# An antibody Fv against an Rrf2 family regulator

The target is an Rrf2 family transcriptional regulator from Bacillota, and the sequence here may represent just one domain of it.

Target sequence: MRFSTRATYGLRLCFLIAIAPDKVSLQTLSKQTGHSEKYLEQLIGMLRRGGIVTSKRGAGGGYSLSRPASEITLRDMLVALEDNIDITDCASGSCSDNYCPNKKIFSYLHREIDKLLTSFTLEDMVNEYKCY

The site combines loops with neighboring helices, and the binder is an antibody Fv with a heavy and a light variable domain.

Starting design: VH: DVQLQESGPSLVKPSQTLSLTCSVTGDSITGRDWSWIRKFPGNRLEYMGYVWGNGNTYYNPSLKSRISITRDTSKNQYYLDLNSVTTEDTATYYCANLGSGYWGQGTLVTVSA VL: DIVLTQSPATLSVTPGNSVSLSCRASQSVELRLHWYQQKSHESPRLLIKAAFRRMSGIPSRFSGSGSGTDFTLSINSVETEDFGMYFCQQSYDTPYTFGGGTKLEIK

Co-folded model of the target and the binder:
């Protein structure tokens, strides 16, 4: 199983916004990540629609978390950044066939993955960074 | 390694303000939620509130009119002020980041005339 | 406020035996239930985060299970260093709340 580069870069963006002492500008994030402001604006747009970050215009503006990092789960961030986090259509209950012999196994897998993704927070990422 | 240490008075008179400082070493206080918790005689724990982000706060409604939590990122400290204390505020006060499990050693504050 | 009810209040056990401590929430807290140990004259120590995630440095004899309203902390083969108080805490809704505790003591 592999997350997209969009998800990977978006998670790092959440981390950088979380550890900033105040609101952080798009220009600062571009310097920190090496990504274009245009690309970062696309990622931030996804994160804003997902309720992860907020923005303020003008002088003293920038991006900040919409709620405490301890309340933002890995699942919340991935749902905002990925089109679909289900492992199969059958796992989500969107099975198109009349018969799906793997439905029980994939439903179990989906629930366990969801449980795991919900158990980690953005604050966990902040804490784990300092262990290096 | 992150370490927390509470400091402040051990004895406060009724109606006064209880003021405590939490000094954090080993990391910046940015990016985490910084909490105050107290333990009453009889082992009951009460979550008092926290500061997060760029100074955002949450206070337990039971304390909302009396509590203030602030921080100073340049000193890497955050603070508790509890106004109009009574003998019922006698407790051991802890500063903590609950998410990481880092707690201070705790400080007993007695409210007595 | 979400009430966390811990049972039993006191649990006496001979070292080497296994125990289970219960925490029941007045409403679902999903997985946002955490377990702490506090020994005499020490600060609380986080054992289990998010119902099942054992913290780094916590012995494998500690495990957590449950979700929603019913949670269990299990200690397999209790050691003498495990005696003390155990608290559950929820971070699902504010105000965050703690259980009343379970005292684990030598039989």
């Amino acid at each position: 199983m592999r997350f997209s580069t969009r998800a990977t870069y978006g998670l790092r963006l959440c981390f950088l916004i979380a550890i900033a002492p105040d609101k952080v500008s798009l220009q600062t994030l571009s310097k920190q990540t090496g990504h274009s402001e245009k690309y970062l604006e696309q990622l931030i747009g996804m994160l804003r629609r997902g309720g992860i970050v907020t923005s303020k215009r003008g002088a003293g503006g920038g991006y900040s978390l919409s709620r405490p990092a301890s309340e933002i789960t890995l699942r919340d961030m991935l749902v905002a950044l990925e089109d679909n986090i289900d492992i199969t259509d059958c796992a989500s209950g969107s099975c198109s066939d009349n018969y799906c012999p793997n439905k029980k196994i994939f439903s179990y897998l989906h629930r366990e993955i969801d449980k795991l993704l919900t158990s980690f927070t953005l604050e966990d990422m902040v804490n784990e960074y300092k262990c290096y | 390694d992150v370490q927390l240490q509470e400091s402040g008075p051990s004895l406060v008179k009724p109606s006064q303000t209880l003021s405590l400082t939490c000094s954090v070493t080993g990391d910046s206080i940015t990016g985490r939620d910084w909490s105050w918790i107290r333990k009453f005689p009889g082992n009951r724990l009460e979550y008092m509130g926290y500061v997060w982000g760029n100074g955002n706060t949450y206070y337990n409604p039971s304390l909302k009119s009396r509590i203030s939590i602030t921080r100073d990122t340049s000193k890497n400290q955050y603070y508790l002020d509890l106004n109009s204390v009574t003998t019922e505020d006698t407790a051991t006060y802890y500063c903590a980041n609950l998410g990481s499990g880092y707690w201070g050693q705790g400080t007993l504050v007695t409210v007595s005339a | 406020d979400i009430v966390l009810t811990q049972s039993p209040a006191t649990l006496s056990v001979t070292p080497g035996n296994s125990v289970s401590l219960s925490c029941r929430a007045s409403q679902s807290v999903e997985l946002r239930l955490h377990w702490y140990q506090q020994k005499s004259h020490e600060s609380p120590r986080l054992l289990i985060k998010a119902a099942f995630r054992r913290m780094s440095g916590i012995p494998s004899r500690f495990s957590g299970s449950g979700s929603g309203t019913d949670f269990t902390l299990s200690i397999n083969s209790v050691e003498t260093e495990d005696f003390g108080m155990y608290f559950c805490q929820q971070s699902y809704d504010t105000p965050y709340t703690f259980g009343g505790g379970t005292k684990l003591e030598i039989k």

The starting design covers the target around Pro21, from Arg67 to Glu71, and from Lys115 to Lys130. Numbering is sequential along each chain and follows no antibody scheme. Binder residues are marked heavy-chain or light-chain, and the rest belong to the target.

All structures and binding outcomes here are model predictions, with none measured in an experiment. Each mutant is compared with the working design, the best one up to that point.

## 1. Heavy-chain Asn54Glu

Heavy-chain Asn54, in CDR-H2, hydrogen bonds to Asp22 in a target loop. Changing it to glutamate is predicted to be neutral, and the starting design stays.

The glutamate packs against neighboring Lys23 and forms a salt bridge with it, while heavy-chain Arg71 gains a hydrogen bond to the Pro21 backbone. The new contacts seem only to make up for the lost one.

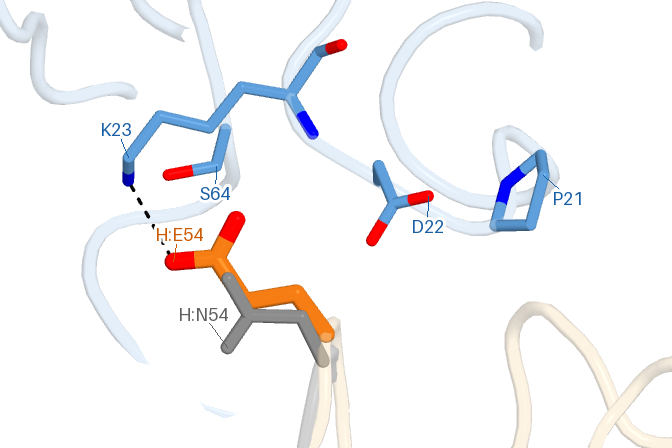
Heavy-chain Asn54Glu near Pro21, Asp22 and Lys23, with the old side chain in gray, the new one in orange and target residues in blue. Dashes in these pictures mark polar contacts in a single prediction; the text counts only contacts that most of the models share.

## 2. Heavy-chain Tyr50Asn

In CDR-H2, heavy-chain Tyr50 rests on Pro68 and hydrogen bonds to Glu71. With asparagine in its place, predicted binding is weaker, so tyrosine stays.

Asparagine makes no lasting contact with the target, although heavy-chain Arg71 again reaches the Pro21 backbone. The short amide probably lacks both the ring surface to cover a proline and the length to reach the glutamate.

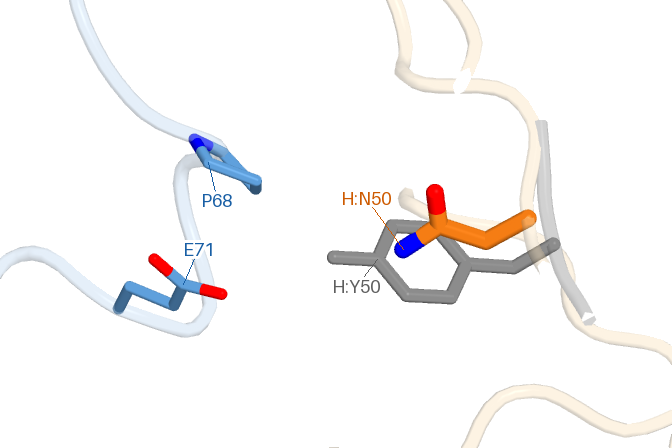
Heavy-chain Tyr50Asn with target Pro68 and Glu71.

## 3. Light-chain Arg53Phe

Light-chain Arg53, in CDR-L2, forms a salt bridge with Asp124, hydrogen bonds to the Ser119 backbone and packs against Ser119 and Phe120. The phenylalanine mutant is strongly disfavored by the calculation and is dropped.

The model cannot place this mutant with confidence, so its contacts are unknown. Phenylalanine has neither a charge nor a hydrogen-bond donor in its side chain, which suggests that arginine's polar interactions are important here.

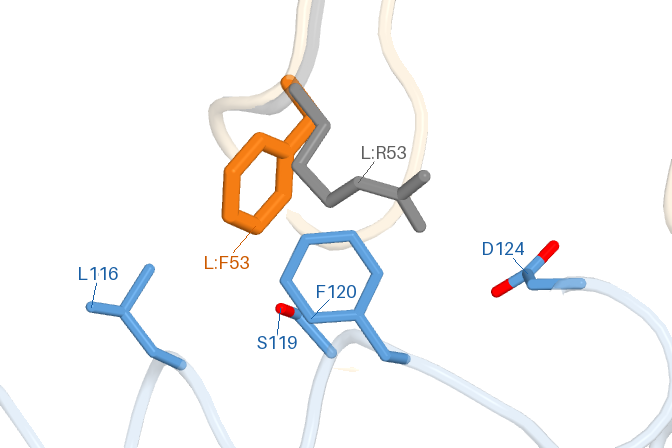
Light-chain Arg53Phe with target Leu116, Ser119, Phe120 and Asp124.

## 4. Heavy-chain Asn97His

Heavy-chain Asn97, in CDR-H3, hydrogen bonds to Glu123 on a target helix. The histidine mutant is predicted to bind more weakly and is not kept.

Histidine preserves that bond, but the surroundings shift. Heavy-chain Thr30 loses Ile19 and Pro21, and heavy-chain Asp33 loses its backbone bond to Glu123, while heavy-chain Asp33 and Trp52 gain packing between Leu65 and Pro68. The bulkier ring may displace the binder.

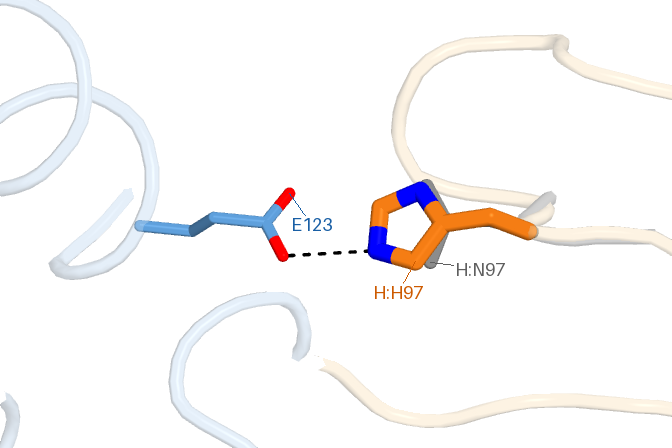
Heavy-chain Asn97His at target Glu123, with the old binder laid onto the new pose.

## 5. Light-chain Thr94Lys

Light-chain Thr94, in CDR-L3, has no consistent contact with the target. With lysine there, predicted binding is stronger, and this mutant becomes the working design.

The lysine forms a salt bridge with Glu71, and the likely benefit is a long, positive side chain reaching an acid that threonine cannot. Elsewhere, heavy-chain Arg32 gains a salt bridge with Glu123 while nearing the like-charged Lys130, and heavy-chain Asp33 packs on Pro68. The bonds from heavy-chain Thr30 to Ile19 and from the heavy-chain Asp33 backbone to Glu123 are lost.

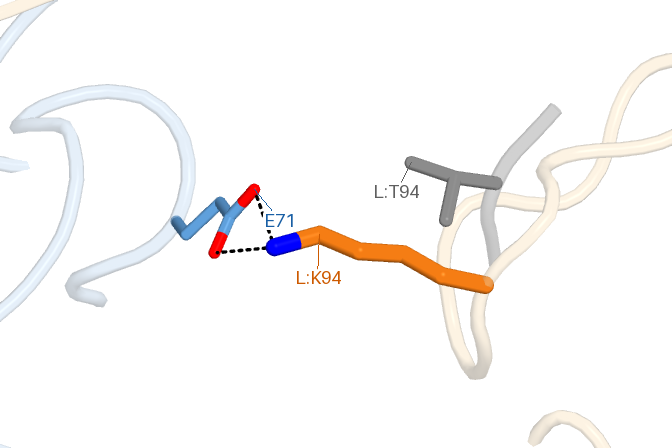
Light-chain Thr94Lys with target Glu71.

## 6. Heavy-chain Tyr50His

Heavy-chain Tyr50, still packed on Pro68 and bonded to Glu71, now becomes histidine. The mutant is inferior by the score and is set aside.

Histidine only grazes those residues, and Glu123 loses its salt bridge with heavy-chain Arg32 and a hydrogen bond from heavy-chain Ser100. Like asparagine, histidine appears too short to do tyrosine's job, even though it is aromatic.

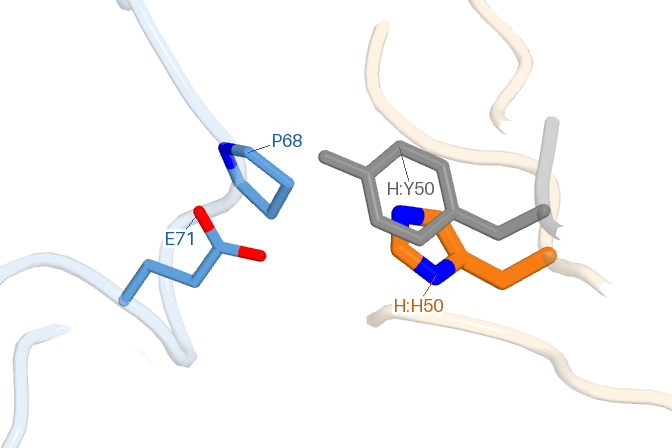
Heavy-chain Tyr50His with target Pro68 and Glu71.

## 7. Heavy-chain Asp33Leu

Heavy-chain Asp33, in CDR-H1, packs on Pro68 and hydrogen bonds to Ser70, close to the like-charged Glu123. Leucine makes predicted binding much weaker, so aspartate remains.

Leucine keeps the Pro68 packing but cannot bond to Ser70. Hydrogen bonds from heavy-chain Tyr50 to Glu71 and from heavy-chain Ser100 to Glu123 also disappear. Disrupting this polar network apparently costs far more than any relief of charge repulsion returns.

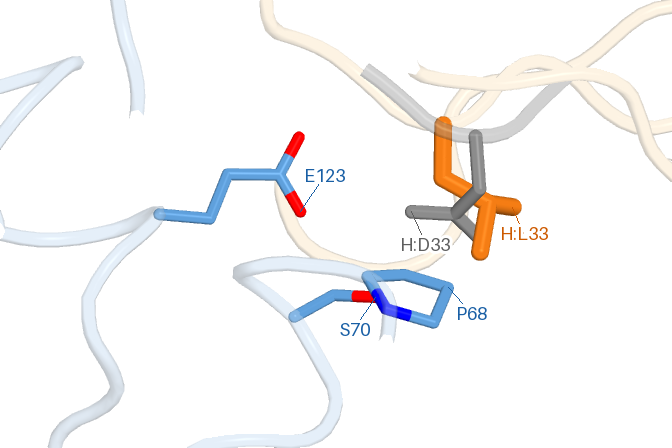
Heavy-chain Asp33Leu with target Pro68, Ser70 and Glu123.

## 8. Heavy-chain Gly99His and light-chain Tyr96Asp

Heavy-chain Gly99, in CDR-H3, brushes Ser70 and Glu123, while light-chain Tyr96, in CDR-L3, hydrogen bonds to Glu71. Changing them to histidine and aspartate, respectively, is predicted to be strongly deleterious, and neither is kept.

The histidine packs against Ser70 and Glu123, and the aspartate makes no stable target contact. Crowding at the former glycine or added negative charge near Glu71 could be responsible, but the pair cannot be separated here.

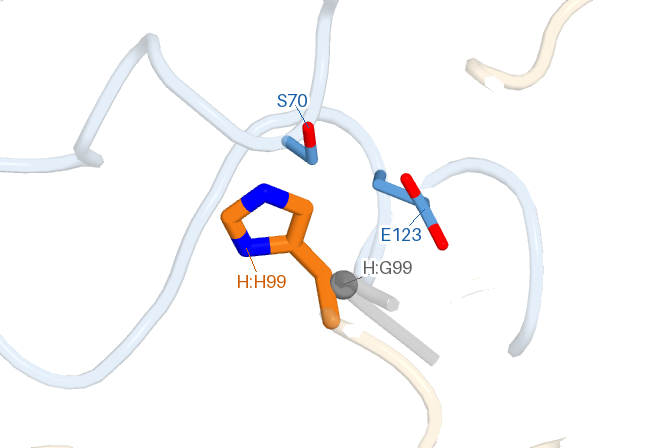
Heavy-chain Gly99His with target Ser70 and Glu123.

## 9. Heavy-chain Ser100Asp

Heavy-chain Ser100, in CDR-H3, hydrogen bonds to Asn127 and, through both backbone and side chain, to Glu123. The calculation disfavors aspartate here, and serine stays.

Aspartate keeps the Asn127 bond but loses those to Glu123, and its charge sits near both Glu123 and Asp124. Heavy-chain Asp27 also loses its packing on Lys130, while heavy-chain Tyr50 gains packing on Glu71. Repulsion from the acidic patch probably contributes to the loss.

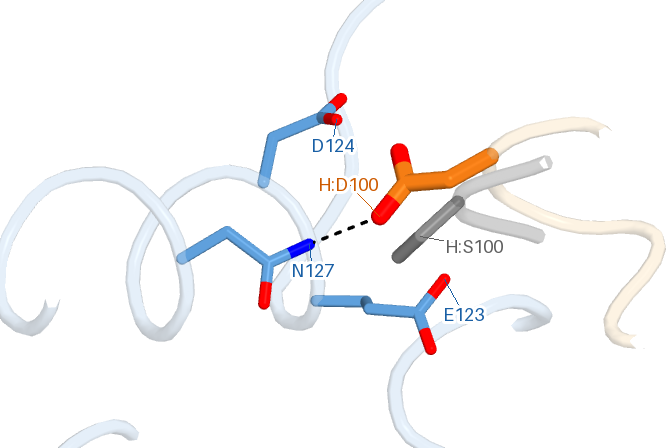
Heavy-chain Ser100Asp with target Glu123, Asp124 and Asn127.

## 10. Heavy-chain Thr30Val and Arg32Asp

In CDR-H1, heavy-chain Thr30 lightly touches Pro21, and heavy-chain Arg32 forms a salt bridge with Glu123 and a hydrogen bond to Asn127, near Lys130. The mutant with valine and aspartate at these positions is predicted to bind far more weakly and is discarded.

Valine packs on Pro21. Aspartate lies against Glu123, replacing attraction with like charge, and the Asn127 bond is gone. Heavy-chain Ser100 also loses a bond to Glu123. The charge reversal is the more plausible cause, although neither change is tested alone.

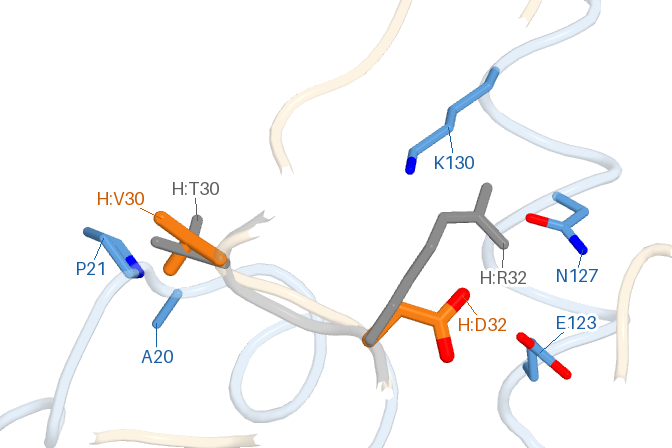
Heavy-chain Thr30Val and Arg32Asp with target Pro21, Glu123, Asn127 and Lys130.

## 11. Light-chain Phe52Tyr

Light-chain Phe52, in CDR-L2, lies against Lys115, Leu116 and Ser119 on a target helix. The tyrosine mutant is about equal by the score, and the working design is unchanged.

Tyrosine packs on Lys115 and hydrogen bonds to it, but no longer packs on Leu116 or Ser119. The polar gain seems to balance the lost packing.

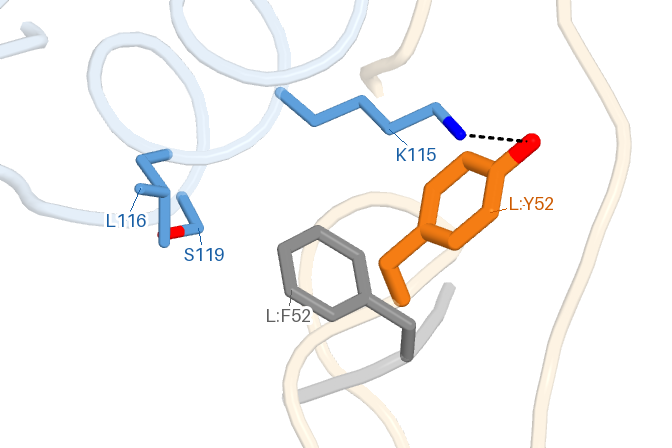
Light-chain Phe52Tyr with target Lys115, Leu116 and Ser119.

## 12. Heavy-chain Ser100His

Heavy-chain Ser100, bonded to Glu123 and Asn127, is changed to histidine. Predicted binding is weaker, so serine is retained.

Histidine hydrogen bonds to Glu123, Asp124 and Asn127 and packs on Glu123 and Asn127, so its own contacts hardly explain the result. As with aspartate, however, the backbone bond to Glu123 goes, heavy-chain Asp27 loses its packing on Lys130, and heavy-chain Tyr50 packs on Glu71. Both larger side chains may nudge the binder out of its preferred position.

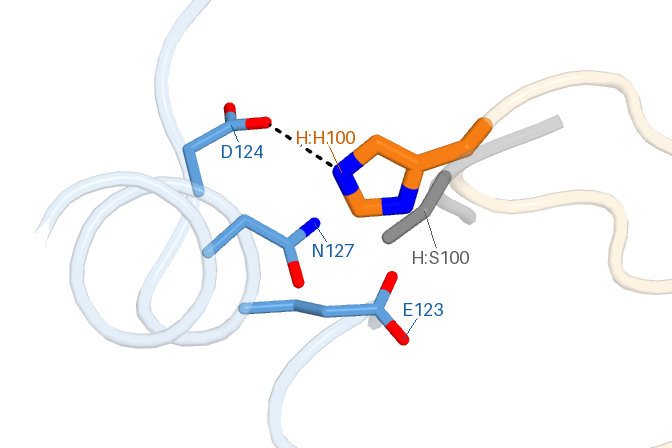
Heavy-chain Ser100His with target Glu123, Asp124 and Asn127.

## 13. Heavy-chain Gly31Ile and light-chain Leu31Trp

Heavy-chain Gly31, in CDR-H1, makes only slight contact with Ala18, and light-chain Leu31, in CDR-L1, packs on Lys115 and Thr118. With isoleucine and tryptophan in their respective places, the mutant is superior by the score, and both changes enter the working design.

Isoleucine packs against Ile19, and tryptophan lies on Arg111 and Lys115, whose long side chains suit a broad aromatic ring. Heavy-chain Arg32 is also no longer close to Lys130. Added nonpolar contact is a reasonable explanation, but the share of each change is unknown.

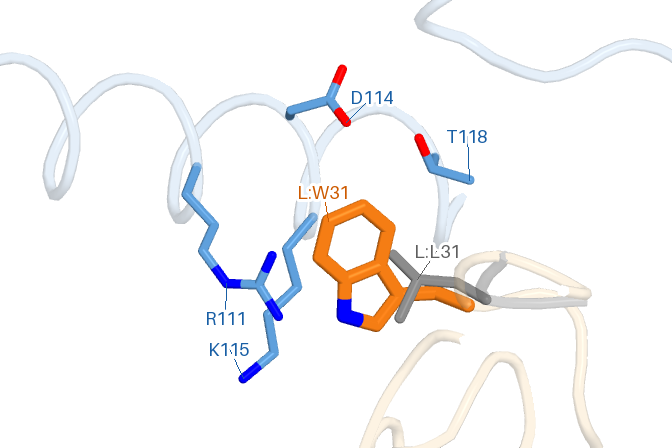
Light-chain Leu31Trp with target Arg111, Asp114, Lys115 and Thr118.

## 14. Heavy-chain Thr30Ser

Heavy-chain Thr30 now packs on Pro21. Trimming it to serine is predicted to make little difference, and threonine stays.

Serine makes the same contact, so threonine's methyl group appears to contribute little.

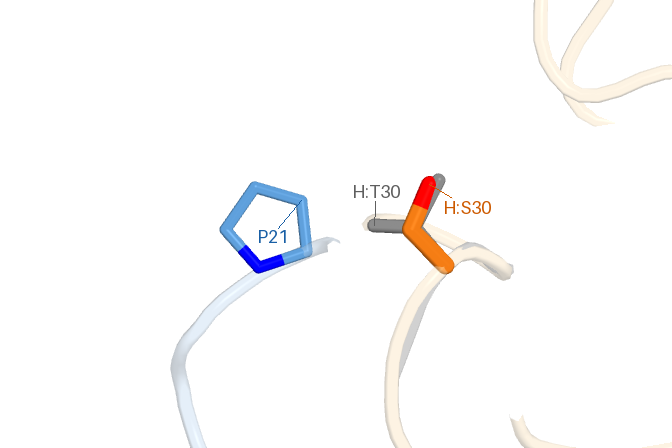
Heavy-chain Thr30Ser with target Pro21.

## 15. Heavy-chain Asp27Lys

Heavy-chain Asp27, in CDR-H1, forms a salt bridge with Lys130 in the current working design. The lysine mutant is predicted to bind more tightly and becomes the new working design.

Lysine hydrogen bonds to the backbone of Lys130 and Tyr132 and packs on Tyr132. Heavy-chain Arg32 also gains a bond to the Tyr132 backbone and packs on Glu123. Tyr132 ends the target sequence, and long, positive donors probably suit its exposed backbone oxygens well enough to outweigh the lost salt bridge.

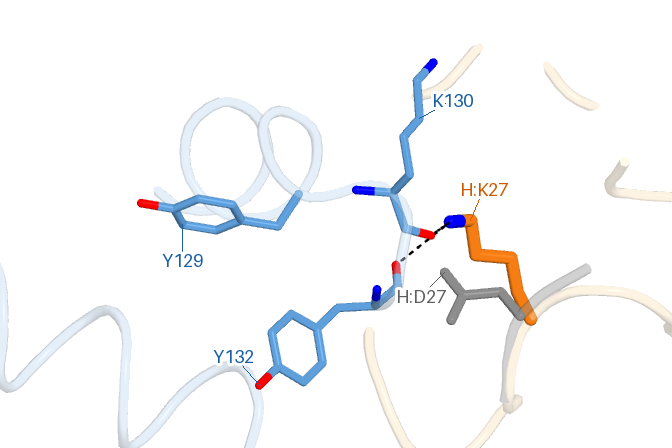
Heavy-chain Asp27Lys with target Tyr129, Lys130 and Tyr132.

## 16. Light-chain Tyr96Thr

Light-chain Tyr96 still hydrogen bonds to Glu71. The change to threonine is predicted to be neutral and is not carried forward.

Threonine has no persistent target contact, while heavy-chain Ser100 regains a bond to Glu123. The tyrosine's bond seems dispensable, perhaps because heavy-chain Tyr50 and light-chain Lys94 also engage Glu71. Its loss alone is therefore unlikely to explain mutant 8.

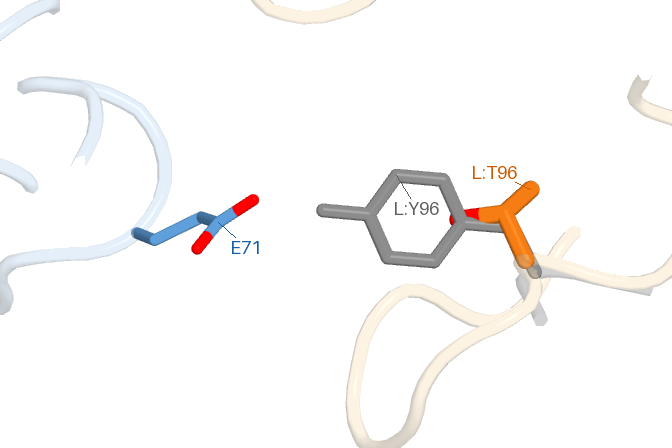
Light-chain Tyr96Thr with target Glu71.

## The final design and what the target wants

The best design overall is mutant 15, which carries heavy-chain Asp27Lys and Gly31Ile and light-chain Leu31Trp and Thr94Lys. Its predicted binding is much stronger than that of the starting design, and its interface is modelled with confidence.

Final design: VH: DVQLQESGPSLVKPSQTLSLTCSVTGKSITIRDWSWIRKFPGNRLEYMGYVWGNGNTYYNPSLKSRISITRDTSKNQYYLDLNSVTTEDTATYYCANLGSGYWGQGTLVTVSA VL: DIVLTQSPATLSVTPGNSVSLSCRASQSVEWRLHWYQQKSHESPRLLIKAAFRRMSGIPSRFSGSGSGTDFTLSINSVETEDFGMYFCQQSYDKPYTFGGGTKLEIK

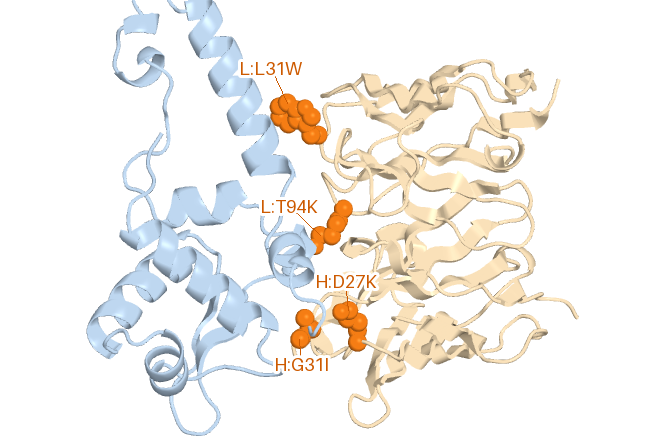
The whole final complex, with the target in pale blue, the binder in pale orange and side chains that differ from the start as orange spheres.

The predictions favor positive side chains facing the target's acids: light-chain Lys94 at Glu71, light-chain Arg53 at Asp124 and, on less direct evidence, heavy-chain Arg32 at Glu123. They also favor heavy-chain Lys27 against the backbone near Tyr132, although that contact may differ if the full protein continues beyond this sequence.

Around Pro68, Ser70 and Glu71, the calculation prefers the long aromatic side chain of heavy-chain Tyr50 and the hydrogen-bonding heavy-chain Asp33. Facing Glu123 and Asn127, it prefers the compact, polar heavy-chain Asn97 and Ser100. Larger nonpolar residues at heavy-chain 31, against Ile19, and light-chain 31, against Lys115, are favored as a pair. Heavy-chain 30 and 54 and light-chain 52 and 96 each tolerate at least one alternative.

The predictions argue against adding acids near Glu123 and Asp124, enlarging the CDR-H3 residues that face them, shortening heavy-chain Tyr50, or replacing heavy-chain Asp33 or light-chain Arg53 with a nonpolar side chain.